# Mutating a nanobody against a 4Fe-4S ferredoxin-type domain-containing protein

The target is a 4Fe-4S ferredoxin-type domain-containing protein, or possibly one domain of it: MKYPVINEEWCKGCGICVAVCPKQVLRVSPTKINKRGLNVAEAQAPEKCIGCRLCETVCPDFAITIVEG

The starting binder is a nanobody, numbered sequentially rather than by an antibody scheme: QVQLVESGGGLVQPGGSLRLSCVASGFNIKLIVETKHGWFRQAPGKEREGLSRIDDDEDGDTSYSDSVKGRFTISRDNAKNTVYLQMNSLKPEDTAVYYCARKVRYKGGHFLQGYWGQGTQVTVSS

Backbone model:
């Protein structure tokens, strides 16, 4: 099972990963705030991930990695 | 064709230093409007770990993972189309294959496209 893991401190909350995910695995968290005061991406439905790696590729901050669980 | 080639890996004792280089070739710089650089590593049986990133804008914004912050330094030399990772105070747990990555957005494109090197082995052992 593949799923995205987010480096919350690198993430700037731009939402590009949410927009490209075909399975709505990700969201910008309404509650998780990093040390810079930014809402960060999170995996709301990691079980829906198909391992396409689009989120990993488009993230401008290198904040998302697809891992094997 | 686009290529990223890492070098500078090898065997080093704990507490030692290495400097990795990542040389890029084959990019048509006239078509590129945005570039991001990063270093990753993967140890046997473990997931790939992001170590550091640097933007190629004037500010050169950088980030480091907690596991390497204060010990590793990312830098770039745009004239040589090269990105470096200076690794100091190396520990056995730093043993891994190290990969550089580049993400570029082309003129007219909305999204970054990613490129990865083949990796260079770093072994920290007495």
């Amino acid at each position: 099972m593949k799923y995205p893991v987010i480096n919350e401190e690198w993430c700037k909350g731009c939402g590009i990963c949410v927009a490209v995910c075909p399975k709505q695995v990700l969201r910008v968290s309404p509650t998780k705030i990093n040390k810079r005061g930014l809402n960060v991406a999170e995996a709301q439905a990691p079980e829906k991930c198909i391992g396409c790696r689009l989120c990993e590729t488009v993230c401008p901050d290198f904040a998302i990695t697809i891992v094997e669980g | 064709q686009v290529q990223l080639v890492e070098s500078g890996g090898g065997l080093v004792q704990p507490g030692g230093s290495l400097r990795l280089s990542c040389v890029a070739s084959g990019f048509n710089i006239k078509l590129i409007v945005e570039t991001k650089h990063g270093w990753f590593r993967q140890a046997p049986g473990k997931e790939r770990e992001g170590l550091s990133r640097i933007d190629d804008d004037e500010d050169g914004d950088t980030s480091y993972s907690d596991s390497v912050k204060g010990r590793f330094t990312i830098s770039r030399d745009n004239a040589k189309n090269t990105v470096y990772l200076q690794m100091n105070s190396l520990k056995p747990e730093d043993t891994a294959v190290y990969y550089c990555a580049r993400k570029v957005r082309y003129k007219g494109g909305h999204f970054l496209q990613g490129y990865w090197g083949q990796g260079t082995q770093v072994t920290v052992s007495s």

All structures and binding outcomes here are computed predictions, not measurements.

Step 1. The starting design, our first parent sequence, receives isoleucine in place of Gly38 in CDR1 and valine in place of Phe111 in CDR3. Gly38 only grazes target Phe62, while Phe111 rests on a hydrophobic patch formed by the target's helical residues Ile16, Val20 and Val58. Upon these mutations, the complex is predicted to form far less readily, and both are dropped. The variant has no reliable modelled position on the target. Crowding at position 38 or poorer coverage of the patch could be responsible, but this step cannot separate them.

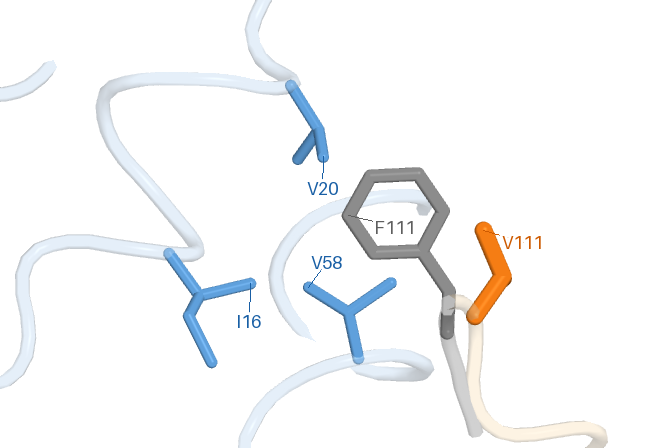
Valine in place of Phe111, overlaid on the parent's pose beside target Ile16, Val20 and Val58, with the old side chain gray, the new one orange and target residues blue. Throughout, dashed lines are the polar contacts of just the one model drawn; the text goes by what most predictions agree on, which may be fewer bonds.

Step 2. The next mutation is tyrosine in place of the binder's Phe111, the ring covering that same patch. In terms of predicted binding, this is an improvement, and Tyr111 joins the parent sequence. Tyrosine still lies against target Ile16, Val20 and Val58, and the binder's Lys103 gains a hydrogen bond to the backbone of target Thr57. Keeping the ring probably preserves the hydrophobic fit. The added hydroxyl has no evident partner, so the benefit may come from a small shift in how CDR3 sits.

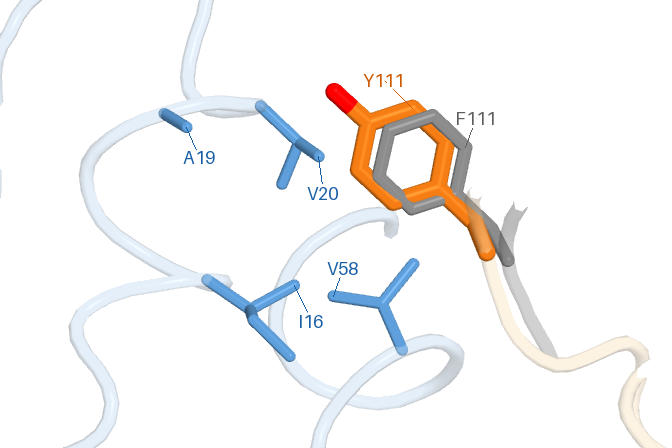
Tyrosine in place of Phe111, with target Ile16, Ala19, Val20 and Val58.

Step 3. CDR1 receives valine in place of Lys36 and methionine in place of His37. Lys36 lies against the target's loop residues Pro60 and Phe62, while His37 only brushes Phe62. The predictions suggest that this pair, when placed in the parent sequence, is very unfavorable to binding, so it is discarded. Val36 keeps the contact with Phe62 but loses Pro60, and Met37 remains peripheral. A short, branched side chain may fit this loop poorly, though the methionine could also contribute.

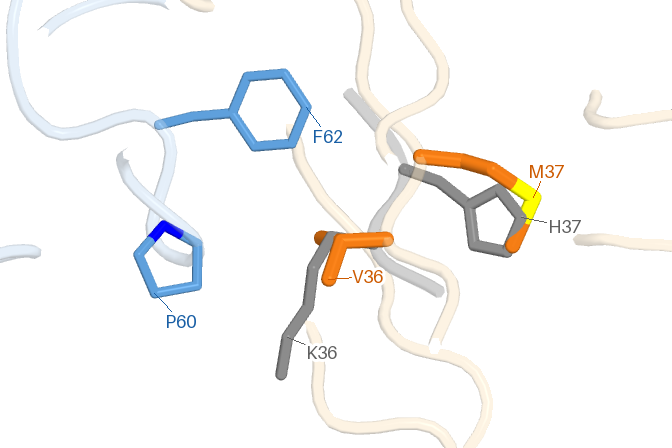
Valine in place of Lys36 and methionine in place of His37, with target Pro60 and Phe62.

Step 4. The same binder positions, facing target Pro60 and Phe62, now take histidine in place of Lys36 and asparagine in place of His37. Once these mutations are made, the modelled interaction is strengthened, and both are carried forward. His36 contacts both target residues and adds a hydrogen bond to the backbone of Pro60, while Asn37 hardly meets Phe62. Histidine offers a flat ring for packing together with a hydrogen-bonding nitrogen. That is a plausible source of the gain, although the result belongs to the pair.

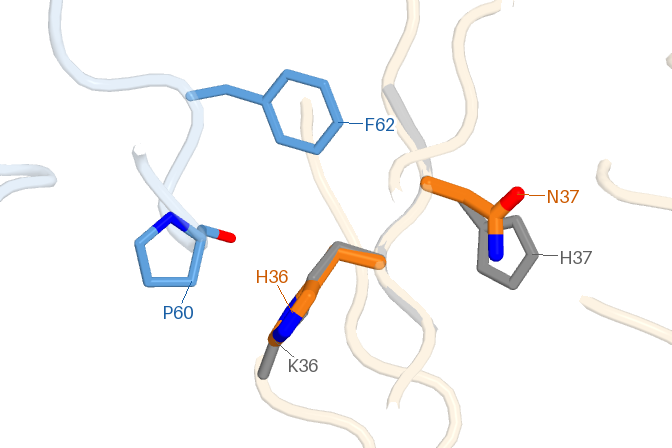
Histidine in place of Lys36 and asparagine in place of His37, with target Pro60 and Phe62.

Step 5. In CDR2, we have asparagine in place of the binder's Asp61, which forms salt bridges with target Lys12 and Arg36. Upon this mutation, the complex is expected to form less readily, so aspartate stays. Asn61 makes no lasting contact with the target. Asparagine is nearly the same size and shape as aspartate but is neutral, which points to the negative charge as the useful feature.

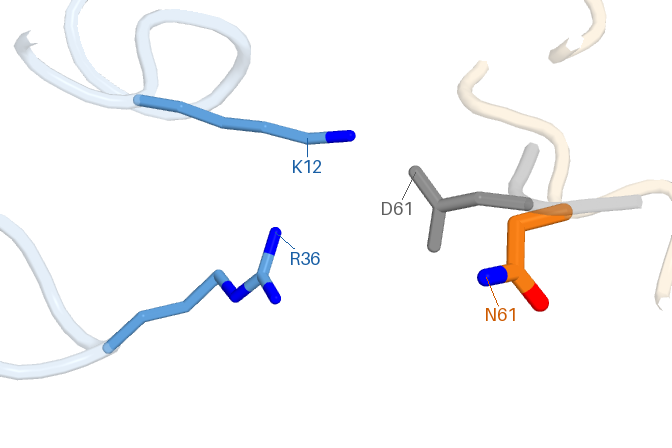
Asparagine in place of the binder's Asp61, with target Lys12 and Arg36.

Step 6. The binder receives asparagine in place of Gly38, which sits just within reach of target Phe62. In terms of predicted binding, this is a large setback, and the parent sequence is unchanged. No dependable arrangement of the complex emerges. Glycine has no side chain and permits unusual backbone angles, so a larger residue may crowd the interface or disturb the nanobody's own structure.

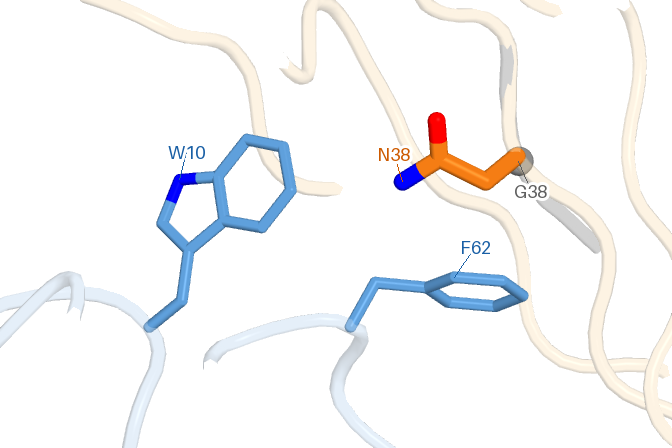
Asparagine in place of Gly38, with target Trp10 and Phe62.

Step 7. At the start of CDR3 comes tyrosine in place of Ala101, whose methyl group sits against target Phe62. In the modelled complex, this mutation seems unfavorable to binding, and it is not kept. Tyr101 still contacts Phe62 but finds no new partner. Alanine may already fill the available space, so that a ring brings strain for little return.

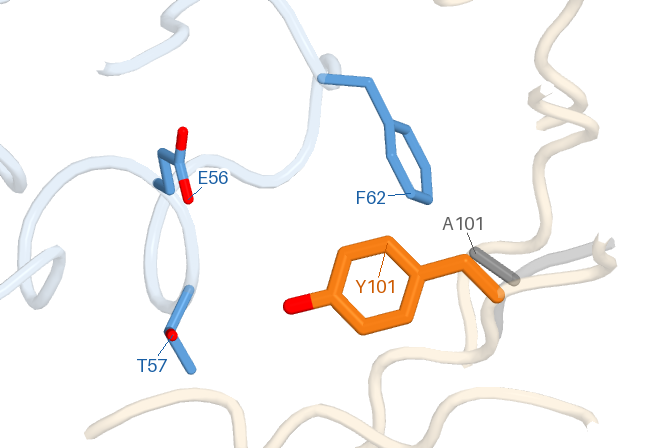
Tyrosine in place of Ala101, with target Glu56, Thr57 and Phe62.

Step 8. CDR3 next takes phenylalanine in place of Lys103. This lysine donates hydrogen bonds to the target backbone at Glu56 and Cys59 and lies along target Thr57 and Phe62. Once the mutation is made, the predicted interaction is severely undermined, and lysine is retained. The variant cannot be placed on the target with confidence. Lysine combines a flexible hydrocarbon stem with an amino tip that can reach backbone carbonyls, and a rigid ring with no donor probably cannot do the same job.

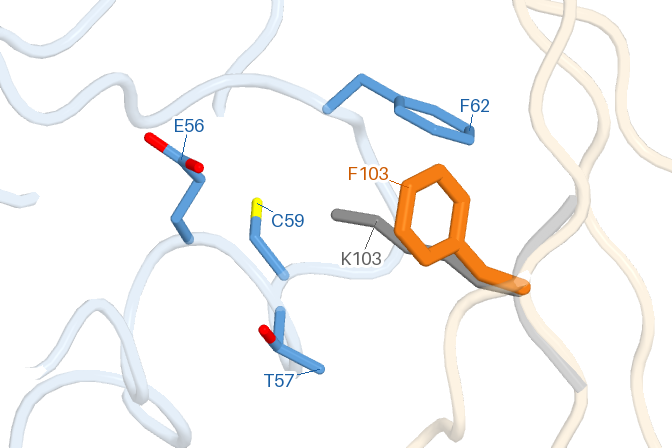
Phenylalanine in place of Lys103, overlaid on the parent's pose beside target Glu56, Thr57, Cys59 and Phe62.

Step 9. Near the end of CDR3, the mutation is alanine in place of Gly114, which lightly touches target Thr57. In terms of computed binding, this improves on the parent sequence, and Ala114 is adopted. Its contact with Thr57 is just as marginal, so the contacts do not explain the gain. One possibility is that alanine, being less flexible than glycine, steadies the loop.

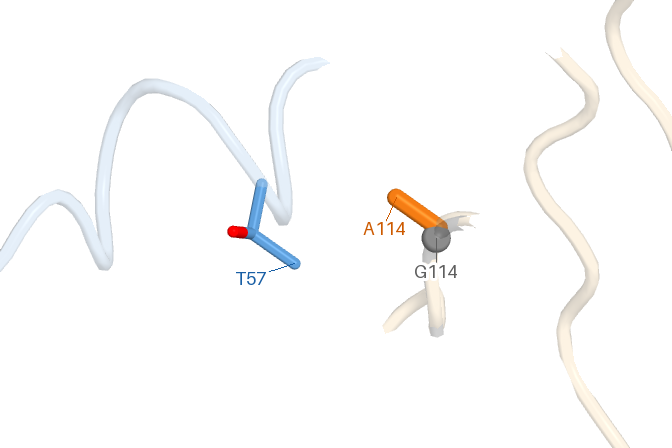
Alanine in place of Gly114, with target Thr57.

Step 10. This step combines lysine in place of Gly38 in CDR1 with glutamate in place of Thr62 in CDR2. The old residues make only glancing contact, with target Phe62 and Arg36 respectively. Placed in the parent sequence, the pair appears highly unfavorable to predicted binding and is dropped. There is no trustworthy pose to inspect. The glutamate's effect is unknown, but the result agrees with steps 1 and 6 in suggesting little room at position 38.

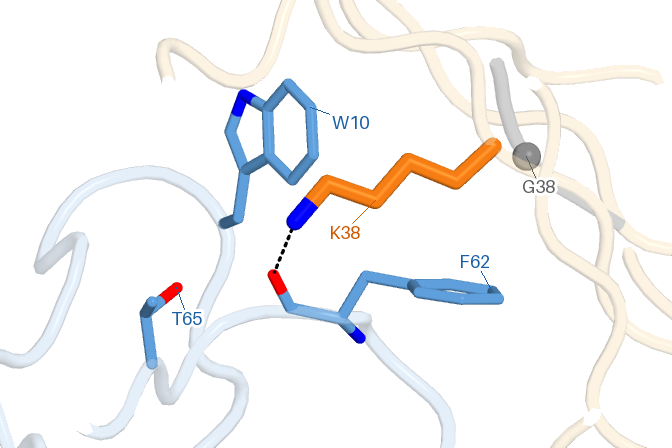
Lysine in place of Gly38, with target Trp10, Phe62 and Thr65.

Step 11. The binder takes isoleucine in place of His36, which rests on target Pro60 and Phe62 and hydrogen-bonds to the Pro60 backbone. Once this mutation is made, the computed interaction is greatly weakened, so histidine stays. The variant's position on the target is uncertain. Because Asn37 is unchanged, this step shows that position 36 matters in its own right. Isoleucine probably lacks the flat shape, the hydrogen bond or both that suit this site.

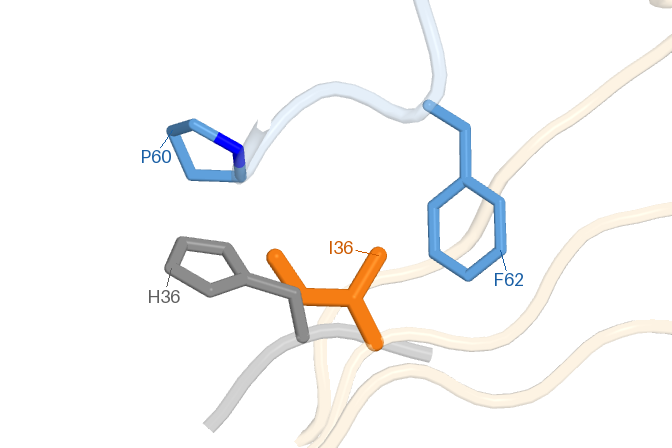
Isoleucine in place of His36, with target Pro60 and Phe62.

Step 12. Now the binder has valine in place of His36, beside target Pro60 and Phe62, and tyrosine in place of Arg53 in CDR2. Arg53 leans on the target's Trp10 and Asp61, close to the like charges of target Lys12 and Arg36. Upon these mutations, the complex is predicted to form much less readily, and neither is kept. Val36 touches Pro60 and Phe62 but loses the hydrogen bond. Tyr53 contacts target Trp10, Asp61 and Phe62 and hydrogen-bonds to that aspartate. Meanwhile, salt bridges disappear between binder Asp55 and target Lys12 and between binder Asp61 and target Arg36. These losses may outweigh the new contacts, though neither mutation can be blamed alone.

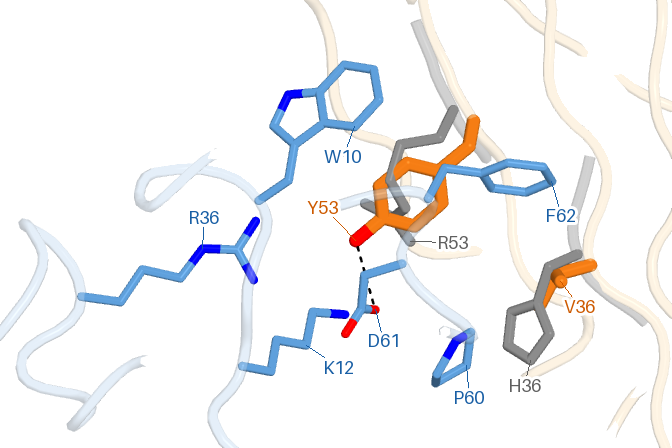
Tyrosine in place of Arg53 and valine in place of His36, with target Trp10, Lys12, Arg36, Pro60, Asp61 and Phe62.

Step 13. The mutation here is tryptophan in place of the binder's Asp61, the charged partner of target Lys12 and Arg36. In terms of predicted binding, it falls behind the parent sequence and is set aside. Trp61 lies against both residues without forming salt bridges. The binder's Arg53 gains a hydrogen bond to the backbone of target Asp61 and is no longer close to target Arg36. Apparently these changes do not repay the lost charge pairing.

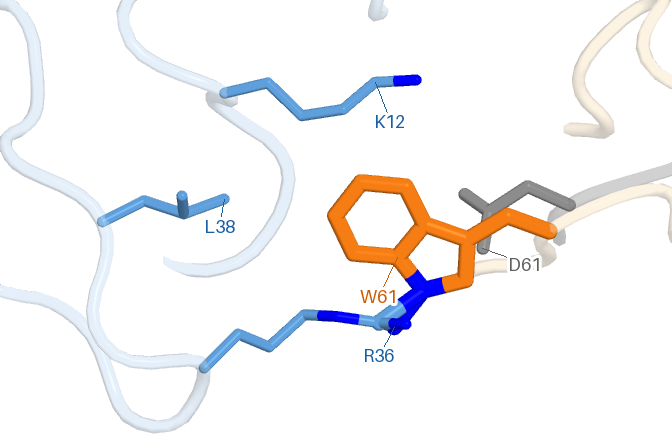
Tryptophan in place of the binder's Asp61, with target Lys12, Arg36 and Leu38.

Step 14. The same salt-bridging binder position takes tyrosine in place of Asp61. The predictions indicate that this mutation is unfavorable to binding, and aspartate remains. Tyr61 contacts only target Arg36, and the binder's Arg53 changes its contacts as in step 13. An amide and two different aromatic side chains all fall short here, most simply because none carries a negative charge.

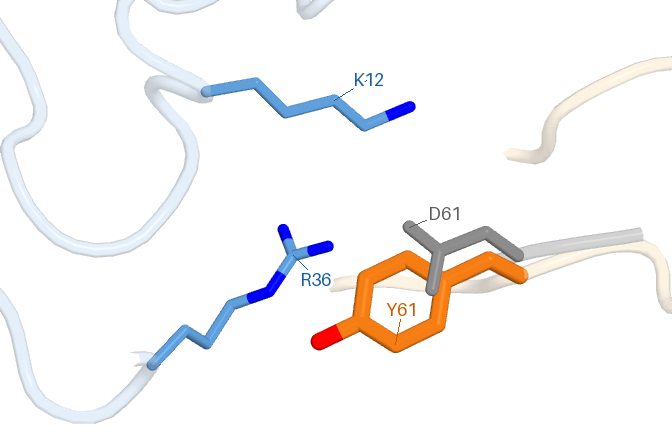
Tyrosine in place of the binder's Asp61, with target Lys12 and Arg36.

Step 15. CDR3 receives phenylalanine in place of Ala101, a neighbor of target Phe62. Once this mutation is made, the modelled interaction is sharply weakened, and alanine is kept. No convincing pose is found. Together with step 7, this suggests that an aromatic ring is too bulky here, although the contacts do not reveal why phenylalanine fares worse than tyrosine.

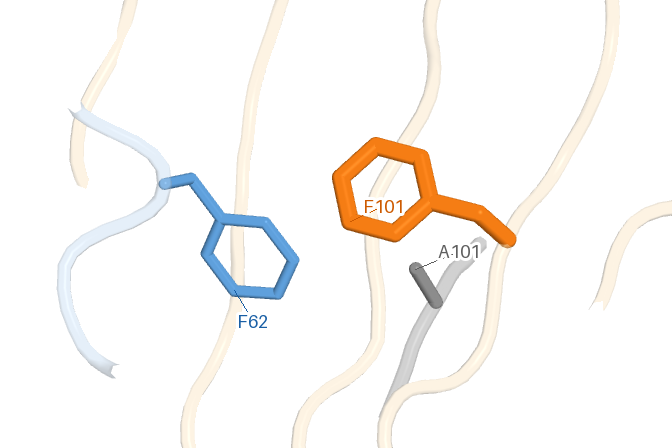
Phenylalanine in place of Ala101, with target Phe62.

Step 16. CDR2 takes tryptophan in place of Asp55, which forms a salt bridge with target Lys12 while lying near the like charge of target Asp61. Upon this mutation, the complex is expected to form far less readily, and the parent sequence stands. Trp55 finds no steady partner. The binder's Asp61 also loses its salt bridge to Lys12, its Arg53 is no longer near that lysine, and its Tyr64 loses a backbone hydrogen bond to target Trp10. Removing the charge or adding the bulk seems to unsettle this whole side of the interface.

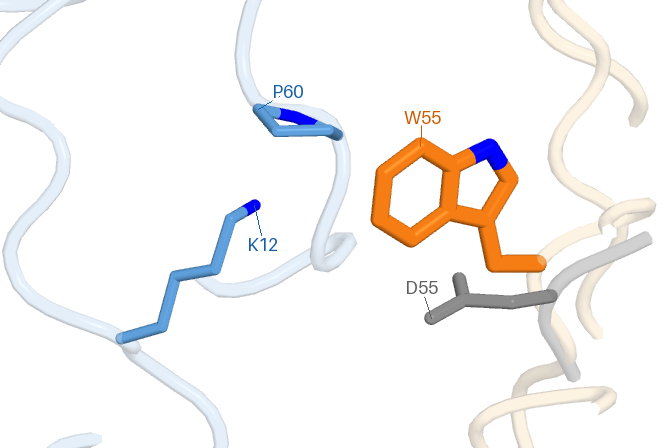
Tryptophan in place of Asp55, with target Lys12 and Pro60.

The best design carries His36, Asn37, Tyr111 and Ala114 from steps 2, 4 and 9. It has a confidently modelled interface and is predicted to bind far better than the starting nanobody.

Its sequence is: QVQLVESGGGLVQPGGSLRLSCVASGFNIKLIVETHNGWFRQAPGKEREGLSRIDDDEDGDTSYSDSVKGRFTISRDNAKNTVYLQMNSLKPEDTAVYYCARKVRYKGGHYLQAYWGQGTQVTVSS

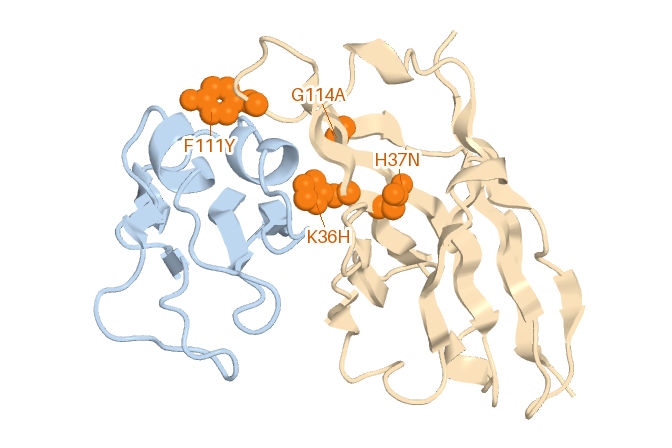
The whole final complex, with the target pale blue, the binder pale orange and the side chains that differ from the start shown as orange spheres.

The predictions favor a binder that fits closely around the target's Pro60 and Phe62 and hydrogen-bonds to the nearby backbone. Histidine at binder position 36 and lysine at 103 supply both packing and hydrogen bonds, supported by nonpolar contacts from Phe40, Ala101 and Leu112. The target's Ile16, Val20 and Val58 suit an aromatic ring at binder position 111, with tyrosine preferred to phenylalanine. Alanine is favored over glycine at 114.

Facing target Lys12 and Arg36, the predictions favor aspartates at binder positions 55 and 61, while the binder's Arg53, Ser63 and Tyr64 meet target Trp10. They argue against replacing the binder's Gly38, putting a ring at 101, using purely hydrophobic side chains at 36 or 103, and trading the CDR2 salt bridges for neutral or aromatic residues.